User: The target is a SnoaL-like domain-containing protein: MTTDSPAQTVQRLFPLLAEGNSAEAAALFADSVSFSIPHPPGIPWVPEVHSAEDMRTFFELLQTHVQAKEFDLRQVIAEGDDVVLIGRMVSQVKKTGRDIDTAFALHATVQDGLITRYHLYEDSYAVAQAYFGD
The starting design is a 94-residue minibinder: SKAMTFVDAKFDGNTVTAKAEELSPDADPNDIVKKELDNPDGFRVELRAKGNKLAYFIYKDDEELIPPFPLFELADGAVITITVADNSQSIRVD

Backbone model:
Amino acid sequence: MTTDSPAQTVQRLFPLLAEGNSAEAAALFADSVSFSIPHPPGIPWVPEVHSAEDMRTFFELLQTHVQAKEFDLRQVIAEGDDVVLIGRMVSQVKKTGRDIDTAFALHATVQDGLITRYHLYEDSYAVAQAYFGD
Amino acid sequence: SKAMTFVDAKFDGNTVTAKAEELSPDADPNDIVKKELDNPDGFRVELRAKGNKLAYFIYKDDEELIPPFPLFELADGAVITITVADNSQSIRVD
């Protein structure tokens, strides 16, 4: 019995991303992915995503455009196939040097050992202010 | 990216602090540099650097807790601060 729980599968994603292994991170995703990050128009690191290959593109765009400064994980909720991470994060926009300081929730769903949902909820006004300067 | 290591690392109470330091130009930035610390309460923190990218892992009684957040990049002299608890964690890189 070596099947990971949904929380353990999400747990494997982040070290791969931290090491710059976007292709290996994308391999944790199903062929078809439900993706949502509400954001203002014109943000360059939130592409249209439908597939694992698109998830790879997203992770590479994140590394290109933002840098983490602070991450405060306050709660993990796991139920059935779903995992929700709740906390606060501070990320610097590399182009502008301004910070996105936001509460967040990340909702992942894992089915048959693969991630099928990646939904990030964050303060889109903070994103707009950091990137566009208003 | 430049190869990094960790200096002045300590685990006081529930807080790990460490400082990132550039290795010589001869160091291979693709090699993973590791530093591990623990405290009496059963928390163990492992820091990893691959080039200037930081990963970290937190364990309680040898069970891995919720994983690191990605996208941390280290500059020479950056200070890493990690606070641990059973159901929460925080990290800041200054």
Where do they meet?

Reply: A binder loop, E64 to E73, lies across target helix residues such as Q11, F14 and P15 and strand residues such as A68, F71 and L73. A binder strand, Q89 to V93, makes backbone hydrogen bonds with target K69, F71 and L73. All structures and binding outcomes here are predicted, and none is measured. Each variant is built on and compared with the reference, the best design so far.

User: What do P68N and F69K do in the binder loop?

Reply: Binder P68 rests on target P15, and F69 sits against target A68, F71 and M89. The pair is predicted to impair binding severely. No reliable bound arrangement emerges. A charged lysine probably suits that hydrophobic patch poorly, though its effect cannot be separated from the asparagine's.

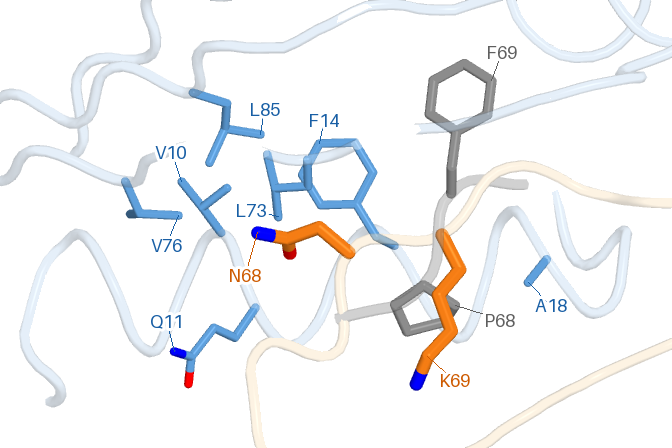
Binder F69K and P68N, with old side chains gray and new ones orange, near target Q11, F14 and L73 in blue. These views use one predicted model apiece and draw its polar contacts as dashes; only those that persist from model to model count as bonds in the text.

User: What about F69L with R92N?

Reply: Binder F69 covers that same patch, while R92, on the pairing strand, touches target E70. Predicted binding is greatly impaired, and the binder cannot be placed with confidence. Losing either the ring or a positive charge beside the glutamate could be responsible.

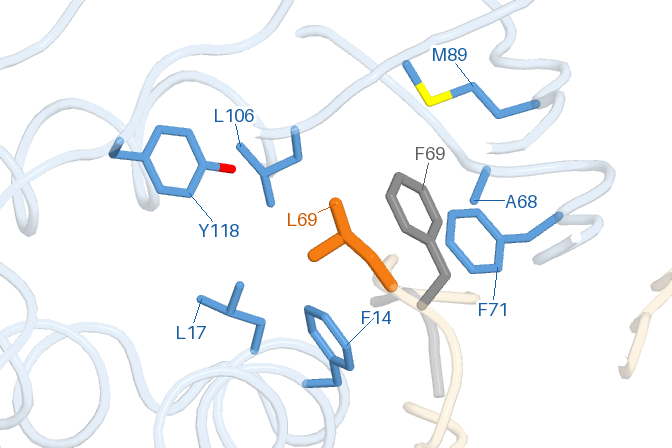
Binder F69L among target F14, A68, F71 and M89.

User: And A55S with E73T?

Reply: Binder strand residue A55 grazes target A18. In the loop, E73 touches target Q67, hydrogen-bonds to it through the backbone and forms a salt bridge with target K94. These substitutions are predicted to impair binding sharply, leaving the complex uncertain. Threonine cannot replace the negative charge, which may contribute.

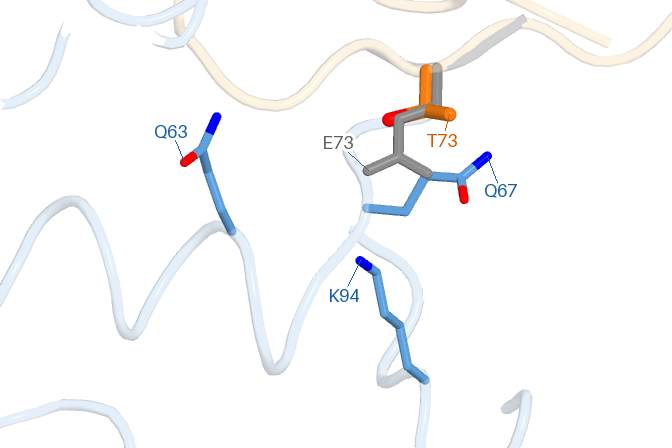
Binder E73T beside target Q63, Q67 and K94.

User: How do S88I and I91K fare on the pairing strand?

Reply: Binder S88 only brushes target L73 and R74, whereas I91 lies against target F71 and pairs with its backbone. The prediction is a large impairment, with no dependable pose. Lysine may be a poor neighbour for that aromatic ring, although S88I could also matter.

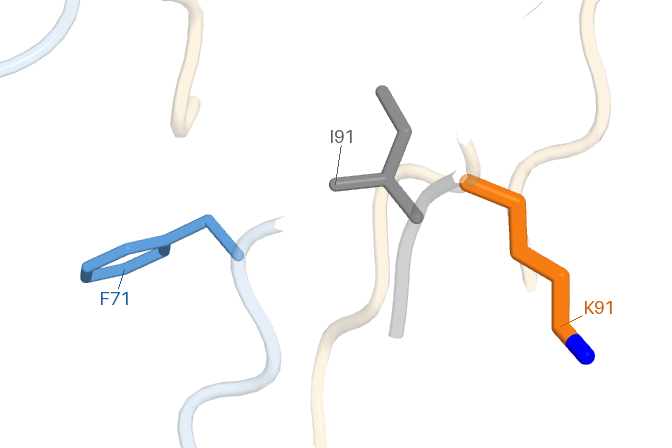
Binder I91K next to target F71.

User: What happens with V33I and Q89I?

Reply: Binder V33, on another strand, has no consistent target contact. Q89 meets target L73 through both packing and a backbone hydrogen bond. This variant is predicted to impair binding heavily. I33 still has no steady contact, and I89 keeps only the hydrogen bond. Binder P70 shifts from target F14, L17 and A18 to A68 and F71, while binder F69 gains target F14, suggesting a less favorable seating of the loop.

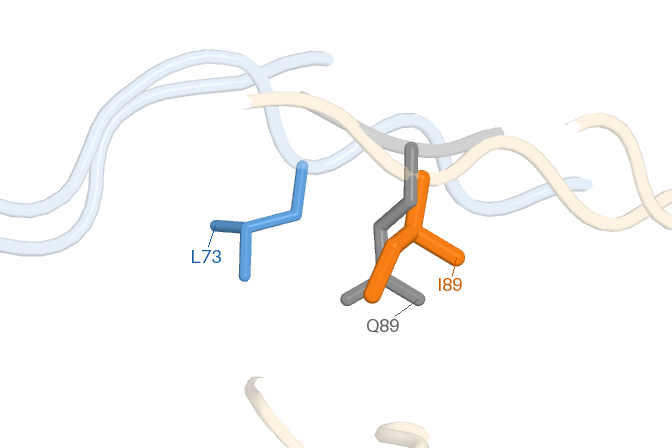
Binder Q89I alongside target L73.

User: And I66F with Q89H?

Reply: Binder loop residue I66 touches target L73 and V76, and Q89 also meets L73. Together, the substitutions are predicted to improve binding, so this variant becomes the reference. F66 additionally reaches target V83 and L85, while H89 keeps the L73 contacts and adds target F71. The rings plausibly cover more hydrophobic surface, but neither can be credited alone.

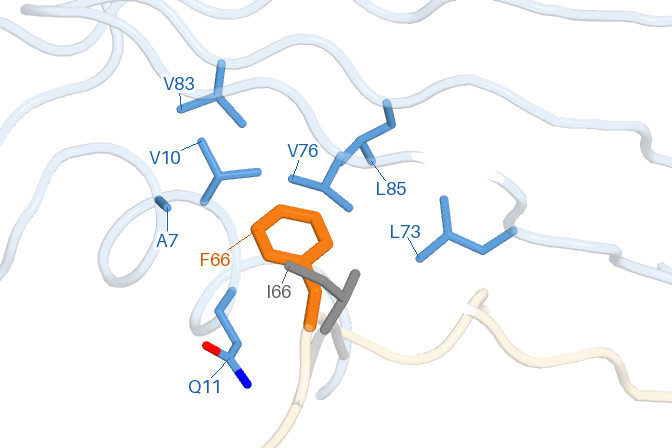
Binder I66F among target L73, V76, V83 and L85.

User: What follows from R48A and E73K?

Reply: Both original binder residues make salt bridges, strand residue R48 with target E19 and loop residue E73 with target K94. Modelled binding is severely impaired, and no convincing complex forms. Neither new side chain can make the old bridge, and K73 may also repel target K94.

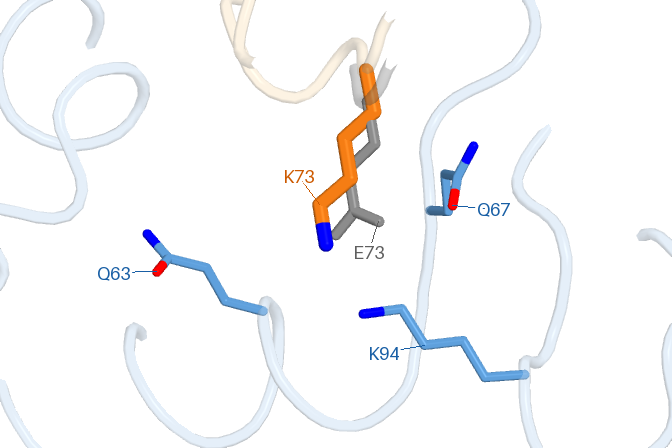
Binder E73K near target Q63, Q67 and K94.

User: What does F72Y do alone?

Reply: Binder loop residue F72 lies along target A68, K69, E70 and F71. Adding the hydroxyl is predicted to impair binding greatly. Y72 retains target A68 and K69 and hydrogen-bonds to the F71 backbone, but stops packing against E70 and F71. The new bond apparently does not repay the lost fit.

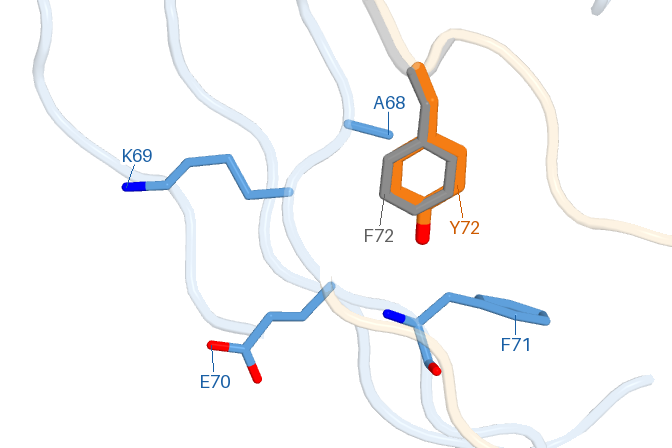
Binder F72Y beside target A68, K69, E70 and F71.

User: And F72M?

Reply: This replaces the same ring along target A68 to F71, and a large impairment is again predicted. M72 touches only target A68 and E70. Binder P67 gains target P15, but binder K53, F69 and P70 lose target G20, A68 and F14, respectively. A flexible chain seems unable to seat the loop as the flat ring does.

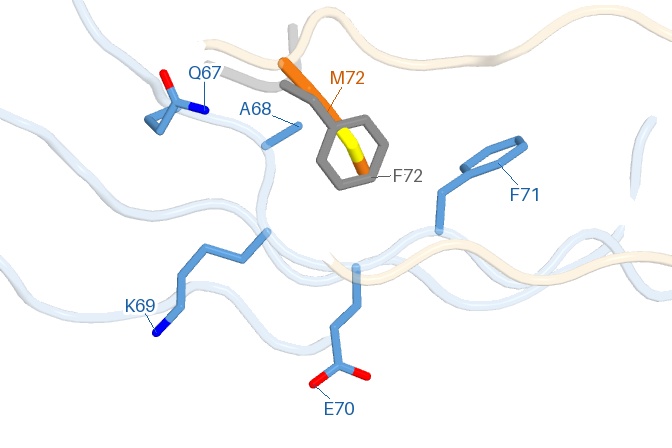
Binder F72M along target Q67 to F71.

User: How about F66Y with E73A?

Reply: Binder F66 contacts target L73, V76, V83 and L85, while E73 touches target Q67 and pairs with K94. The combination is predicted to impair binding. Y66 keeps only target L73, and A73 only target Q67. A hydroxyl in hydrophobic surroundings and the missing salt bridge are both plausible costs.

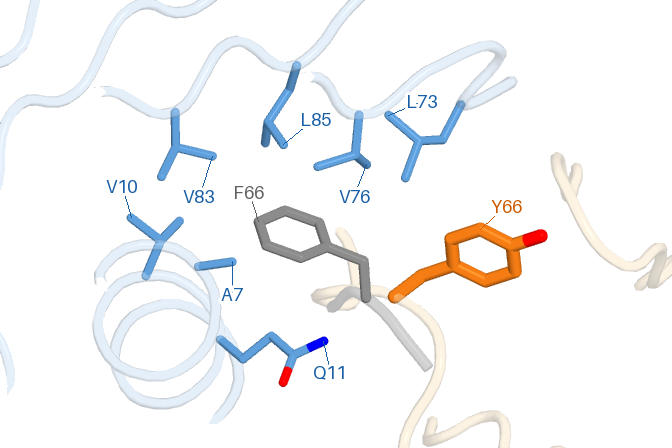
Binder F66Y among target L73, V76, V83 and L85.

User: What about P67E?

Reply: Binder P67 nestles against Q11 and F14 on a target helix. Glutamate here strongly impairs computed binding. E67 touches target Q11 and P15 and hydrogen-bonds to the R12 backbone, but leaves F14, and binder E64 loses target Q11. Proline probably supplies both a useful loop shape and a nonpolar surface for F14.

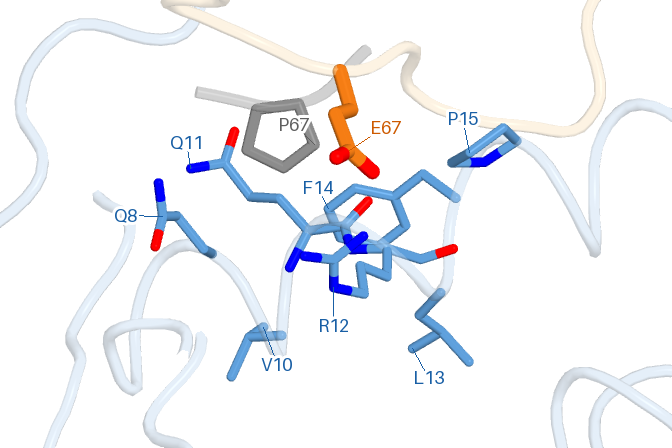
Binder P67E near target Q11, R12, F14 and P15.

User: And P68A?

Reply: Binder P68 leans on target P15. Alanine is predicted to improve binding and is carried forward into the reference. Binder A68 only skims target F14, binder E64 gains a backbone hydrogen bond to target Q11, and binder K53 loses target G20. These contacts do not clearly explain the gain, though a less constrained loop may settle better.

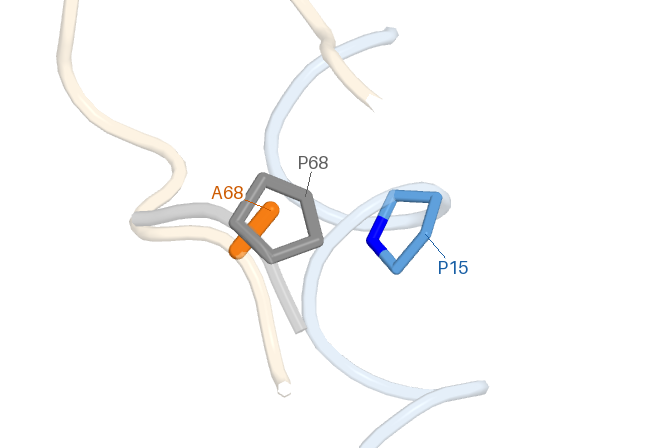
Binder P68A next to target P15.

User: What do K50Y and H89Y do?

Reply: Binder strand residue K50 touches target E19. H89 lies against target F71 and L73 and pairs with the L73 backbone. Predicted binding improves, and both substitutions join the reference. The tyrosines keep their predecessors' contacts, binder P67 gains target L73, and binder R48 loses its salt bridge with target E19. Larger rings may pack more fully, but the contacts do not reveal which substitution helps.

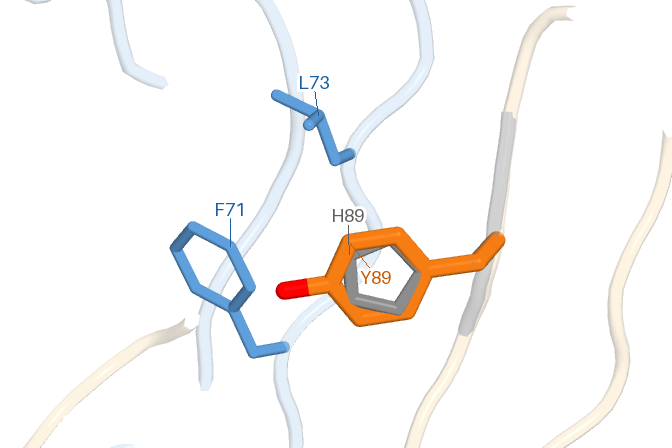
Binder H89Y beside target F71 and L73.

User: What if F69A is combined with Y89H?

Reply: Binder F69 contacts target A68, F71 and M89, and Y89 contacts target F71 and L73. This pair is predicted to impair binding. A69 retains only target F71, H89 keeps the tyrosine's contacts, and binder E73 gains a backbone hydrogen bond to target Q67. Reduced packing at position 69 is a likely cost, though the return to histidine may contribute.

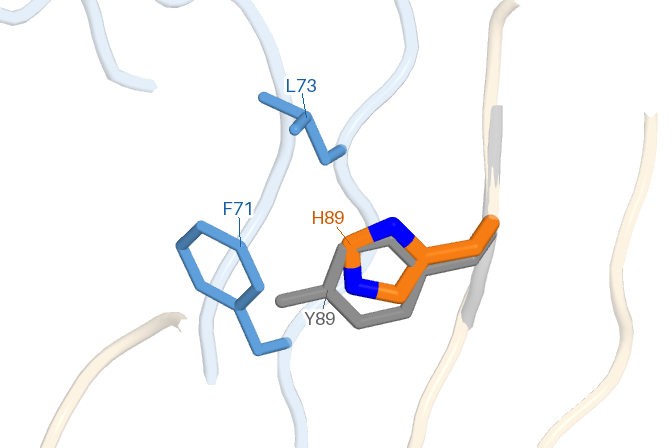
Binder Y89H beside target F71 and L73.

User: How does F72I fare?

Reply: Binder F72 still spans target A68 to F71. Isoleucine is predicted to impair binding drastically, and the binder's placement becomes unreliable. Taken with tyrosine and methionine, this suggests that the surface prefers a flat, wholly nonpolar ring.

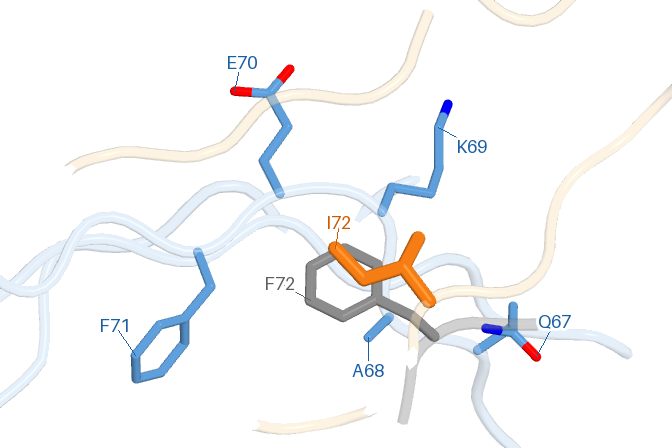
Binder F72I along target Q67 to F71.

User: And K53R?

Reply: Binder strand residue K53 makes only glancing contact with target A18. Arginine leaves predicted binding essentially unchanged, so the reference keeps lysine. R53 hydrogen-bonds to the backbone of target A18, perhaps gaining little over the bonds that water would provide.

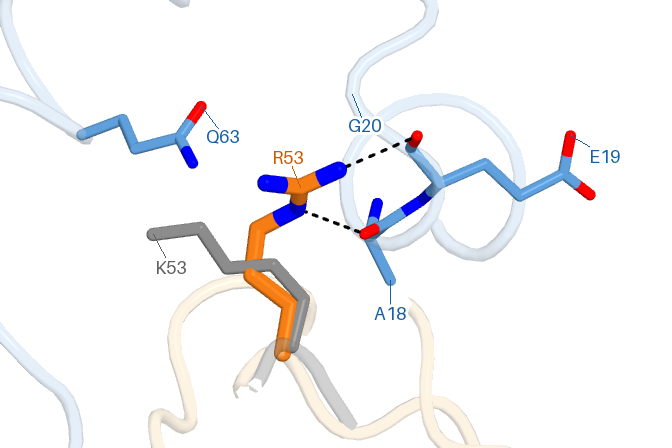
Binder K53R near target A18, E19, G20 and Q63.

User: Which design is best overall?

Reply: It carries K50Y, I66F, P68A and Q89Y, which together are predicted to improve binding greatly over the start, with a confidently modelled interface: SKAMTFVDAKFDGNTVTAKAEELSPDADPNDIVKKELDNPDGFRVELRAYGNKLAYFIYKDDEELFPAFPLFELADGAVITITVADNSYSIRVD

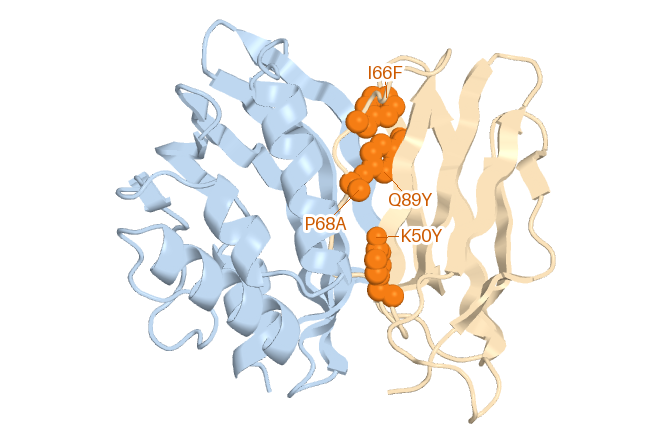
The whole final complex, with the target pale blue, the binder pale orange and side chains that differ from the start as orange spheres.

User: What does this target want from a binder?

Reply: The predictions favor a largely hydrophobic loop beside a strand whose positions 89, 91 and 93 pair with the backbone of target L73, F71 and K69. Single substitutions give the clearest preferences in the binder: phenylalanine at 72 along the target strand, proline at 67 against target Q11 and F14, and alanine over proline at 68. Binder P70 and L71 also carry the interface, but their alternatives are untested.

Paired substitutions suggest, less firmly, that the binder benefits from F69, Y89 and I91 around target F71, Y50 beside target E19, and an acidic residue at 73 facing target K94. They also favor binder F66, although in the final complex it touches only target L73.

The predictions argue against putting charges on these hydrophobic surfaces, removing the acid at binder position 73, or trading close nonpolar packing for an extra hydrogen bond.